Mutating an antibody Fv against an ABM domain-containing protein

The starting design is an antibody Fv that lies across helices, strands and a loop of its target, an ABM domain-containing protein. Every structure and binding outcome here is a computed prediction, not a measurement.

Target: MSEQIRLVILITTLPGRGHEQIAAFERLAPTVRAEEGCLRYDLHQVAGDPDRFVLIEQWAGRQALDAHDAAPHMVEADAANKAFRAGPAEVIRLAADPVA

Starting design: VH: QVQLQQWGAGLLKPSETLSLTCAVYGGSFGRHFWSWIRQPPGKGLEWIGEIDQNGWTSYNPSLKSRVTMSVDTSKNQFSLKVSSVTAADTAVYFCARRGFYTRGMDVWGKGTTVTVSS VL: QSVLTQPPSASGTPGQRVSISCSGSSSNIGPNEVWWYQQLPGTAPKLLIFDNDERPSGVPDRFSGSKSGTSASLAISGLRSEDEADYYCAARDSSLGDVVFGTGTKVTVL

Computed backbone of the complex, before any changes:
């Protein structure tokens, strides 16, 4: 049984372009949430900063995350992100279980 | 199976520009960072930099003024240039794939020996 | 530049446990995940441990990693002659965004 994977993804857009991140997420999220093993895929805008976001991901295991990383819709989305993002996203892997 | 094949000139004179290319076979070029690492004879590993499919780079601060990386997504290739070489740049140069998340450099090229004559 | 410090060598007899330390700082190992690489003589490095303590497919479970504060450790239990290699830790440094390697440890099997 693969251990679940929990990720926090930190995203910064170019100044004034946060709305493009939101629009891109709204187009992408239904497809990602339908992927096998996707348990959570939610974008949060940082309070007080419209150009900063936190993406919360949860996957059933390493195999599901690997399939997600290779999916054509993700490859296309990452290529499109160049237009409005300030740089690559920062990825933080959380421990599998939340603190009790 | 993802494989990396690398090539470039192995013998340089001081002040020349080192140029290496790495090709990616059997896997997706996107959603990875593509890295260069070097190892002088008998010494440890030194990270040079990485680039993603969008051309965003990170470089070793000690080398940043002389290093340029590029990507050609149509060919699944990425390249390294190091300008103004000296004997201190003599090393085996490796290309490697690093996953986006916390996965590390999980695929490596076989290395290219670069010698800068004195 | 290398900023992660490792002992230059470690040794053990077959079947013993060998541990390799990796000392970093609050800008690299502290906030960031640690990688370990094995380099057999004359070959390219191979990823041995990622995300502090995860093993890629094909890496035996006698290799284990841990992280505490600004330091990390690689342990090799059940030491075998094929484990004789150089081992490098690595981590991202958050101050400048670069990846830094450890100074390397040569493991000798006696």
């Amino acid at each position: 049984m693969s251990e679940q994977i929990r990720l926090v993804i930190l995203i910064t857009t170019l100044p004034g372009r946060g709305h493009e991140q939101i629009a891109a997420f709204e187009r992408l999220a239904p497809t990602v949430r339908a992927e096998e093993g996707c348990l959570r895929y939610d974008l949060h805008q940082v309070a007080g900063d419209p150009d900063r976001f936190v993406l919360i991901e949860q996957w059933a295991g390493r195999q599901a995350l690997d399939a997600h990383d290779a999916a054509p819709h993700m490859v296309e989305a990452d290529a499109a992100n160049k237009a409005f993002r300030a740089g690559p996203a920062e990825v933080i892997r959380l421990a599998a279980d939340p603190v009790a | 199976q993802v494989q990396l094949q690398q090539w470039g000139a192995g013998l340089l004179k001081p002040s020349e520009t080192l140029s290496l290319t790495c090709a990616v076979y059997g896997g997706s070029f996107g959603r990875h960072f593509w890295s260069w690492i070097r190892q002088p004879p008998g010494k440890g590993l030194e990270w040079i930099g990485e680039i993603d499919q969008n051309g965003w780079t990170s470089y070793n601060p000690s080398l940043k003024s002389r290093v340029t990386m590029s990507v050609d997504t149509s060919k699944n290739q990425f390249s390294l240039k190091v300008s103004s070489v000296t004997a201190a740049d003599t090393a085996v140069y490796f290309c490697a794939r690093r996953g986006f998340y916390t996965r590390g450099m999980d695929v490596w090229g076989k290395g290219t020996t670069v010698t800068v004559s004195s | 530049q290398s900023v992660l410090t490792q002992p230059p060598s470690a040794s053990g007899t077959p079947g013993q446990r060998v541990s390799i330390s990796c000392s970093g700082s609050s800008s690299n190992i502290g906030p960031n995940e640690v990688w370990w690489y094995q380099q057999l003589p004359g070959t390219a490095p191979k990823l041995l441990i990622f995300d502090n303590d995860e093993r890629p497919s094909g890496v035996p479970d006698r290799f284990s990693g841990s992280k505490s504060g600004t330091s990390a450790s690689l342990a090799i239990s059940g030491l075998r002659s094929e484990d004789e290699a150089d081992y490098y830790c690595a981590a991202r440094d958050s101050s400048l965004g670069d990846v830094v390697f450890g100074t390397g440890t040569k493991v000798t099997v006696l």

Numbering is sequential along each chain. Binder residues are labelled heavy or light, and all others belong to the target. Heavy Arg31 pairs with two helical aspartates, heavy Tyr101 lies between helix and strands, and heavy Trp56 covers the loop around Pro88. Light Asp51 and light Glu54 form salt bridges with Arg93. Each design is built from and compared with the incumbent, the best design so far.

The first design is heavy p.Ser28Thr / light p.Phe50Pro. The serine grazes Val75, and the phenylalanine rests against Arg62. The predicted outcome is no real change in binding, so the incumbent stays. Neither replacement keeps a steady contact, suggesting that both contacts are dispensable here.

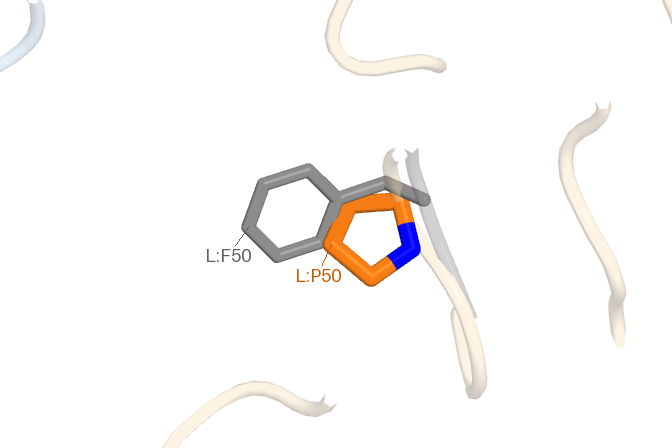
Light p.Phe50Pro, with the old binder overlaid on the new pose: old side chains are gray, new ones orange and target residues blue, though none is close enough to draw here. The close-ups each come from a single predicted structure, whose polar contacts are dashed; some don't hold up in repeat predictions, and the text doesn't count them.

In heavy p.Arg31Tyr / p.Asn54Gln, the arginine gives up salt bridges to Asp69 and Asp78, and the outgoing asparagine hydrogen-bonds to Lys82 and the Asp78 backbone. The prediction places this design far below the incumbent. No reliable pose emerges, but losing the positive charge beside two acids is a plausible cause.

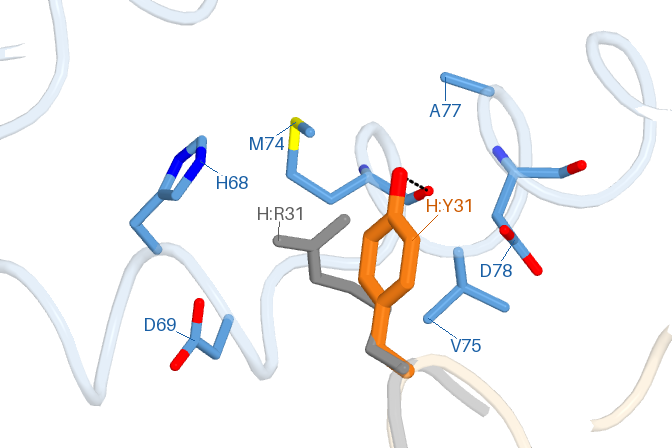
Heavy p.Arg31Tyr beside Asp69, Met74, Val75 and Asp78.

Heavy p.Phe33Tyr / p.Asn54Phe changes the same asparagine and a ring that touches Pro88. Versus the incumbent, this is predicted to be a much weaker binder. Its placement is uncertain, leaving no contacts to explain why.

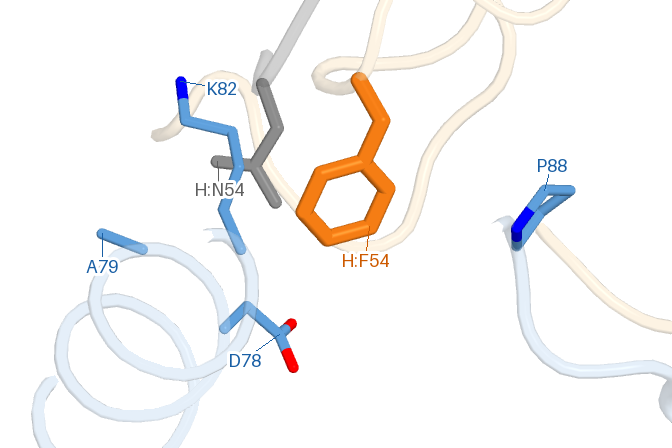
Heavy p.Asn54Phe near Asp78, Ala79, Lys82 and Pro88.

Heavy p.Asn54Phe / p.Gly104Asn again replaces the asparagine beside Asp78, now with a glycine that has no steady contact. Per the model, this probably enhances recognition, and it becomes the incumbent. Heavy Phe54 lies against Asp78, Ala79 and Lys82, while heavy Asn104 stays off the target. Heavy Phe100 gains Ala89 and Val91, heavy Tyr101 bonds to Glu57, and heavy Arg103 leaves both Asp66 and the like-charged Arg62. Added packing and a resettled CDR-H3 loop may each contribute.

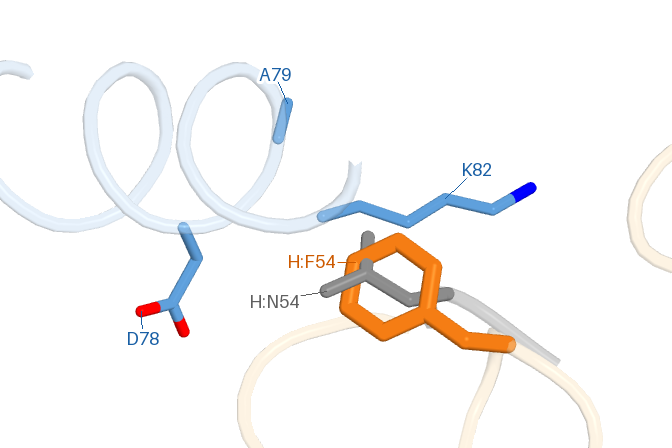
Heavy p.Asn54Phe with Asp78, Ala79 and Lys82.

Heavy p.Phe33Tyr / p.Thr102Tyr alters the ring on Pro88 and a threonine with no steady partner. The computed outcome is a gain in binding, and both mutations are kept. Heavy Tyr33 still touches Pro88, and heavy Tyr102 reaches Asp66 with a hydrogen bond that may outweigh some lost packing on Val91. Heavy Tyr33 and heavy Phe54, which fared badly together earlier, now coexist, so their effect appears to depend on context.

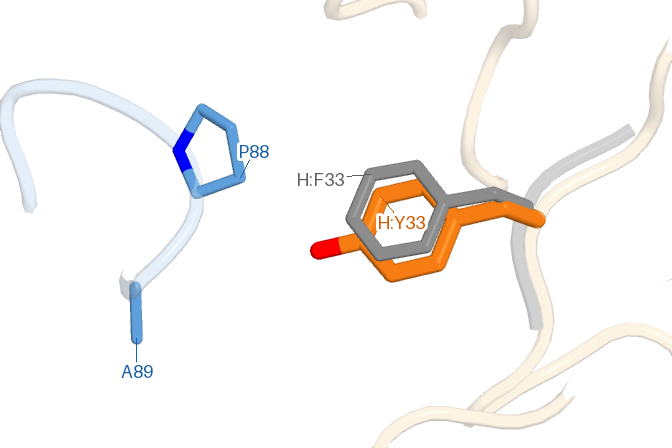
Heavy p.Phe33Tyr beside Pro88 and Ala89.

Heavy p.Tyr102Trp / light p.Arg92His replaces that Asp66 partner and an arginine paired with Glu90. The prediction puts it below the incumbent. The tryptophan keeps the hydrogen bond and adds Ile5, Arg62, Leu65 and Arg93, but the histidine loses Glu90. The missing salt bridge or the added bulk may cost more than the packing returns.

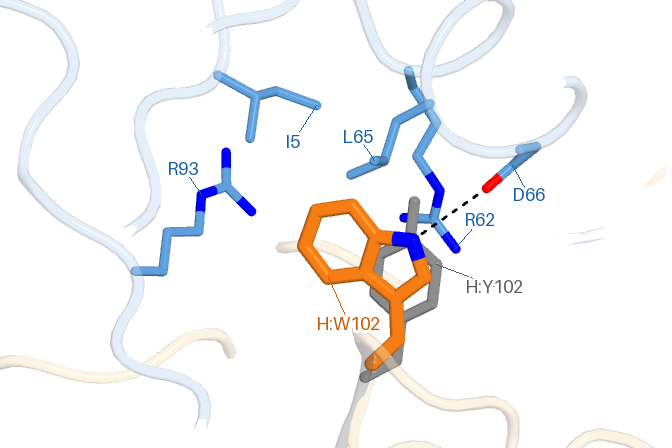
Heavy p.Tyr102Trp among Ile5, Arg62, Leu65, Asp66 and Arg93.

Heavy p.Phe100Val / light p.Asp98Ala changes the ring on Ala89 and Val91 and an aspartate with no steady contact. This is expected to bind far more weakly than the incumbent. The valine only brushes Asp69 and Val91, heavy Tyr101 loses Glu57, and heavy Trp56 loses Arg85, though some packing appears elsewhere. Valine may be too small here, but its effect is not isolated.

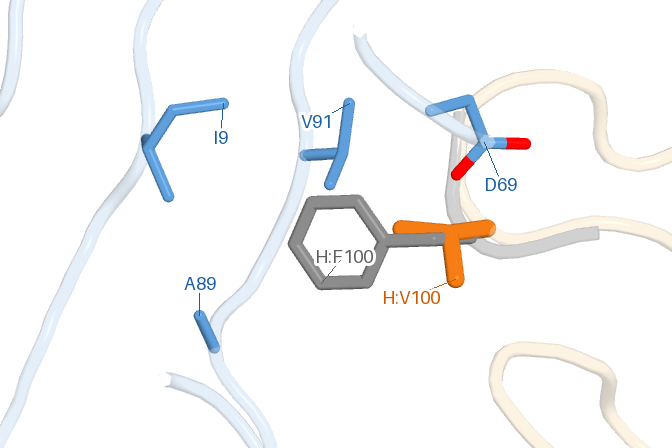
Heavy p.Phe100Val near Ile9, Asp69, Ala89 and Val91.

In heavy p.His32Lys / light p.Glu33Leu, neither original residue steadily touches the target. The model indicates that the pair probably enhances recognition, and it is carried forward. The lysine just reaches Asp69, and the leucine lies against Arg93. A positive charge near the acid and a nonpolar surface along the arginine's long side chain could both help.

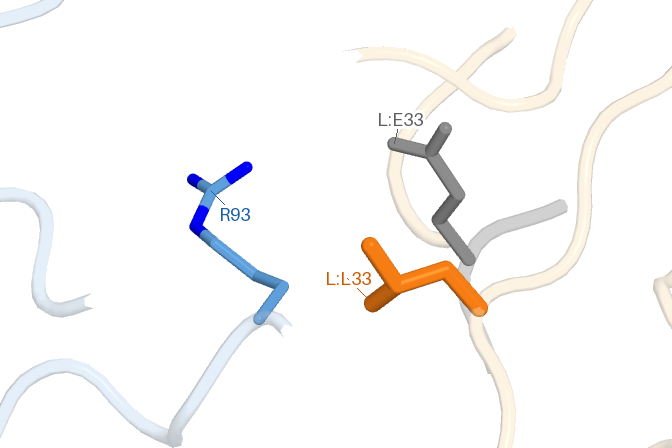
Light p.Glu33Leu beside Arg93.

Heavy p.Tyr101Lys / light p.Arg92Leu removes the Glu90 partner and a tyrosine that contacts Leu7, Leu65 and Asp69 and hydrogen-bonds to Glu57 and His68. The predicted outcome is a large loss of binding. Without a dependable pose, the lost ring and salt bridge are only suspects.

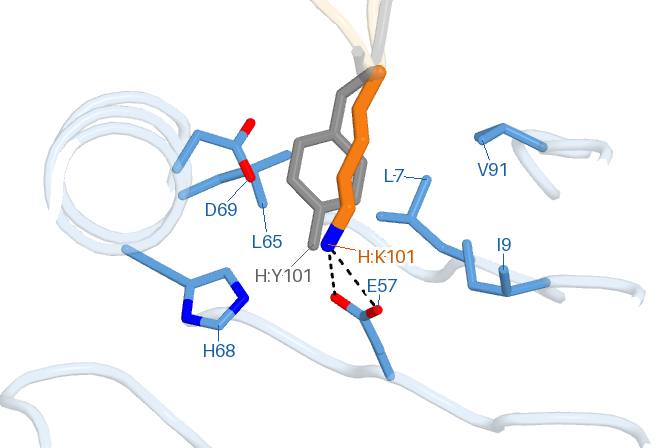
Heavy p.Tyr101Lys among Leu7, Glu57, Leu65, His68 and Asp69.

Heavy p.Trp56Tyr / light p.Phe50Tyr exchanges the tryptophan spanning Lys82, Arg85, Gly87 and Pro88, and the ring on Arg62. The model ranks it far below the incumbent. Light Tyr50 adds a hydrogen bond to Arg62, but heavy Tyr56 covers only Gly87 and Pro88, and heavy Tyr33 and heavy Phe100 lose packing too. The target loop seems to need tryptophan's broader face.

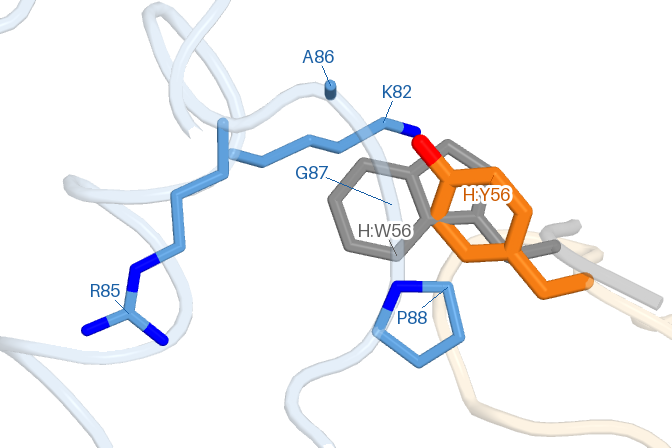
Heavy p.Trp56Tyr beside Lys82, Arg85, Gly87 and Pro88.

Heavy p.Phe100Ile / p.Arg103Asp replaces a ring now touching Ile9, Ala89 and Val91, and an arginine now without a partner. Versus the incumbent, this is predicted to be the stronger binder, and it takes over. The isoleucine only grazes Asp69 and Val91, and the aspartate has no steady contact. Heavy Tyr33 loosens from Pro88, while heavy Tyr101 trades Glu57 for Val91 and a bond from its backbone to Arg93. The charge reversal may suit the target's arginines, but direct contacts explain little.

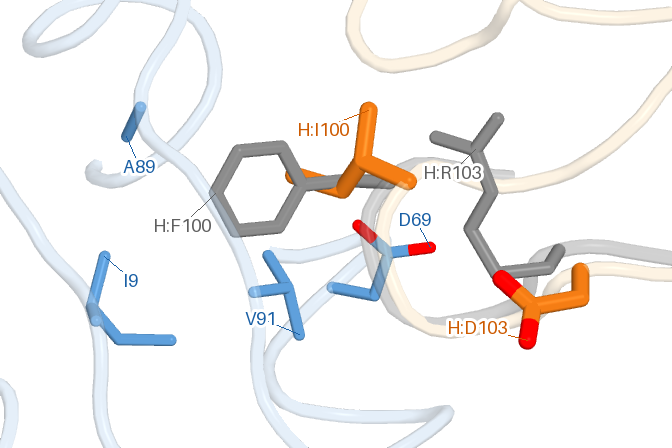
Heavy p.Phe100Ile / p.Arg103Asp with Ile9, Asp69, Ala89 and Val91.

Heavy p.Arg31Ser / p.Tyr33Glu changes the arginine between Asp69 and Asp78 and a tyrosine skimming Pro88 and Ala89. Per the model, this probably impairs recognition severely. The serine hydrogen-bonds to Asp69 alone, the glutamate finds no partner, and heavy Tyr101 loses its hydrogen bonds. Serine presumably lacks the charge and reach to hold both acids.

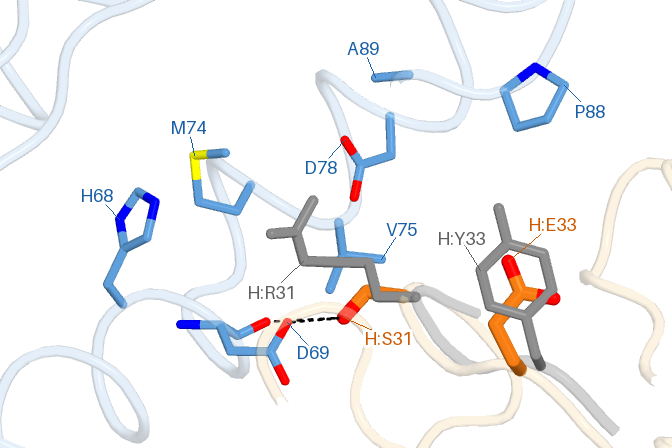
Heavy p.Arg31Ser / p.Tyr33Glu with Asp69, Asp78, Pro88 and Ala89.

Heavy p.Tyr101Ile / light p.Asp51Glu alters the tyrosine among Leu7, Leu65, His68 and Val91, and an aspartate bridging Arg62 and Arg93. The computed outcome is a large loss of binding. The pose is unresolved, but isoleucine lacks the ring and hydroxyl, and the longer acid may fit the arginines poorly.

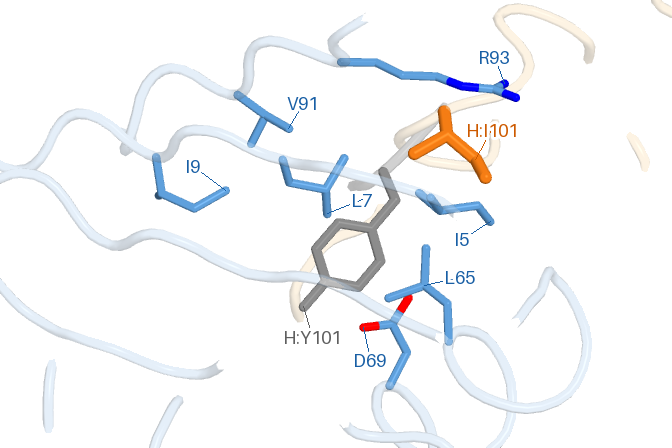
Heavy p.Tyr101Ile among Leu7, Leu65, Asp69, Val91 and Arg93.

Heavy p.Asp52Asn / p.Gly99Arg changes an aspartate that grazes Pro88 and a glycine with no steady contact. The prediction places it level with the incumbent, which stays. The arginine pairs with Asp66, but light Glu54 loses its bridge to Arg62 and heavy Arg31 its packing on Asp69, perhaps cancelling the gain.

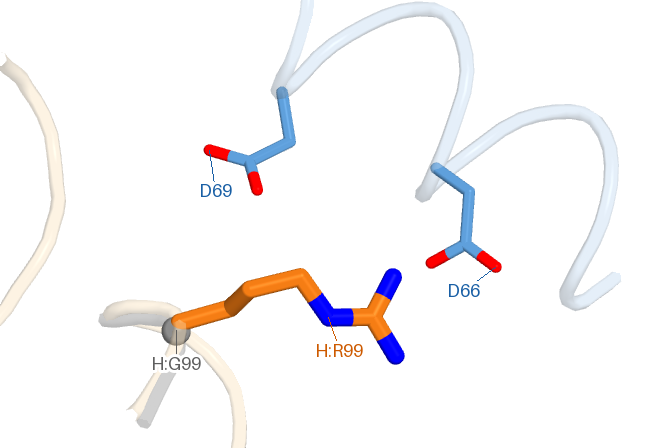
Heavy p.Gly99Arg near Asp66 and Asp69.

Heavy p.Ile100Phe / p.Tyr101Lys replaces the isoleucine brushing Asp69 and Val91 and the tyrosine bonded to His68 and Arg93. Versus the incumbent, this is expected to be the weaker binder. The restored ring makes only glancing contact. The lysine keeps much of the packing and pairs with Glu57 and Asp69, yet these bridges apparently cannot replace tyrosine's ring and hydrogen bonds.

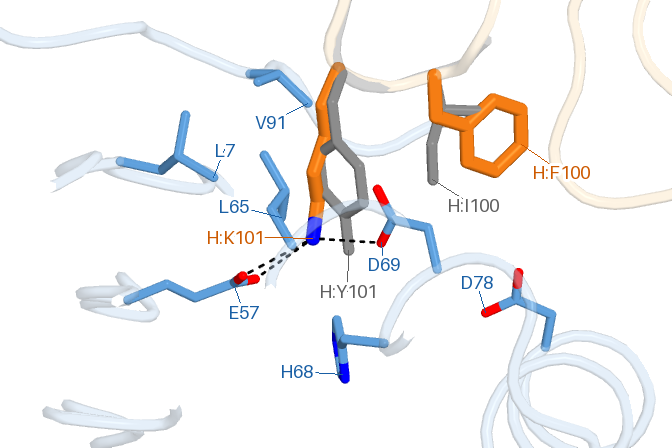
Heavy p.Ile100Phe / p.Tyr101Lys with Leu7, Glu57, His68, Asp69 and Val91.

Heavy p.Thr57Ala / light p.Asp53Asn changes two residues lacking steady contacts. Per the model, this probably leaves recognition intact, and the incumbent stays. Neither replacement engages the target, which likely explains the tie.

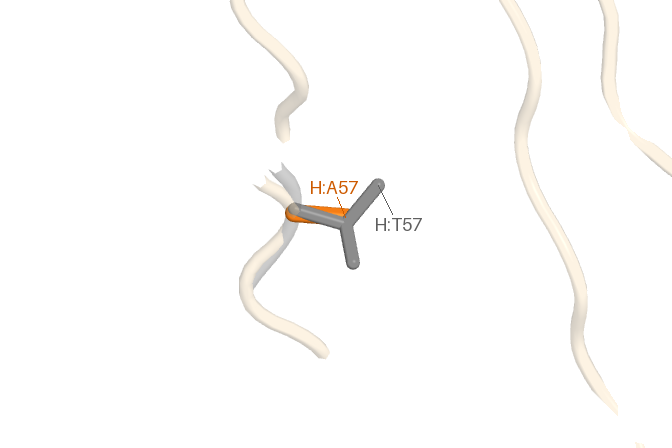
Heavy p.Thr57Ala, with no target residue close enough to draw.

Heavy p.Arg31Lys / light p.Phe50Gln replaces the arginine that spans Asp69, Met74, Val75 and Asp78, and the ring on Arg62. The predicted outcome is a large loss of binding. The glutamine still touches Arg62. The lysine keeps both salt bridges but loses Met74, Val75 and the bond to the Asp69 backbone, while heavy Tyr101 loses His68 and Arg93. Since the light position earlier tolerated proline, the lysine is the likelier cause: charge alone seems insufficient.

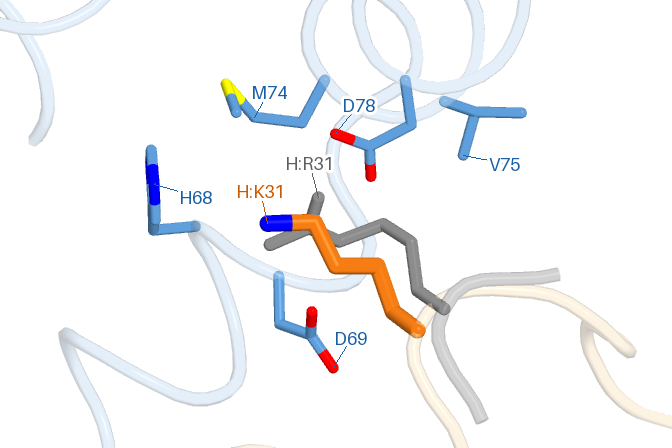
Heavy p.Arg31Lys beside Asp69, Met74, Val75 and Asp78.

The best design is therefore heavy p.His32Lys / p.Phe33Tyr / p.Asn54Phe / p.Phe100Ile / p.Thr102Tyr / p.Arg103Asp / p.Gly104Asn with light p.Glu33Leu. It is predicted to bind far better than the start, through a confidently modelled interface.

Final design: VH: QVQLQQWGAGLLKPSETLSLTCAVYGGSFGRKYWSWIRQPPGKGLEWIGEIDQFGWTSYNPSLKSRVTMSVDTSKNQFSLKVSSVTAADTAVYFCARRGIYYDNMDVWGKGTTVTVSS VL: QSVLTQPPSASGTPGQRVSISCSGSSSNIGPNLVWWYQQLPGTAPKLLIFDNDERPSGVPDRFSGSKSGTSASLAISGLRSEDEADYYCAARDSSLGDVVFGTGTKVTVL

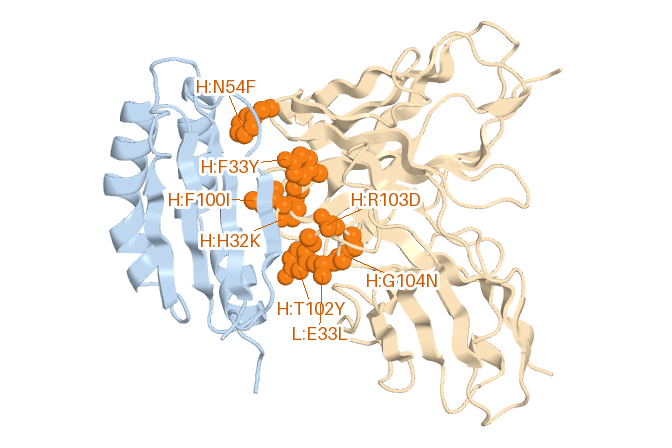
The final complex, with the target pale blue, the binder pale orange and side chains that differ from the start as orange spheres.

The predictions favor three anchors: heavy Arg31 across Asp69 and Asp78, heavy Trp56 over the stretch from Lys82 to Pro88, and heavy Tyr101 against Leu7, Leu65, His68 and Val91. Around them, they favor a ring at heavy 54 for Ala79 and Lys82, a positive charge at heavy 32 for Asp69, and a hydrogen-bond donor at heavy 102 for Asp66. Arg62 and Arg93 are met by acids at light 51 and 54 and a nonpolar side chain at light 33. Because mutations came in pairs, these assignments remain inferences. The predictions argue against shrinking or replacing the anchors, even conservatively, and against removing light Arg92.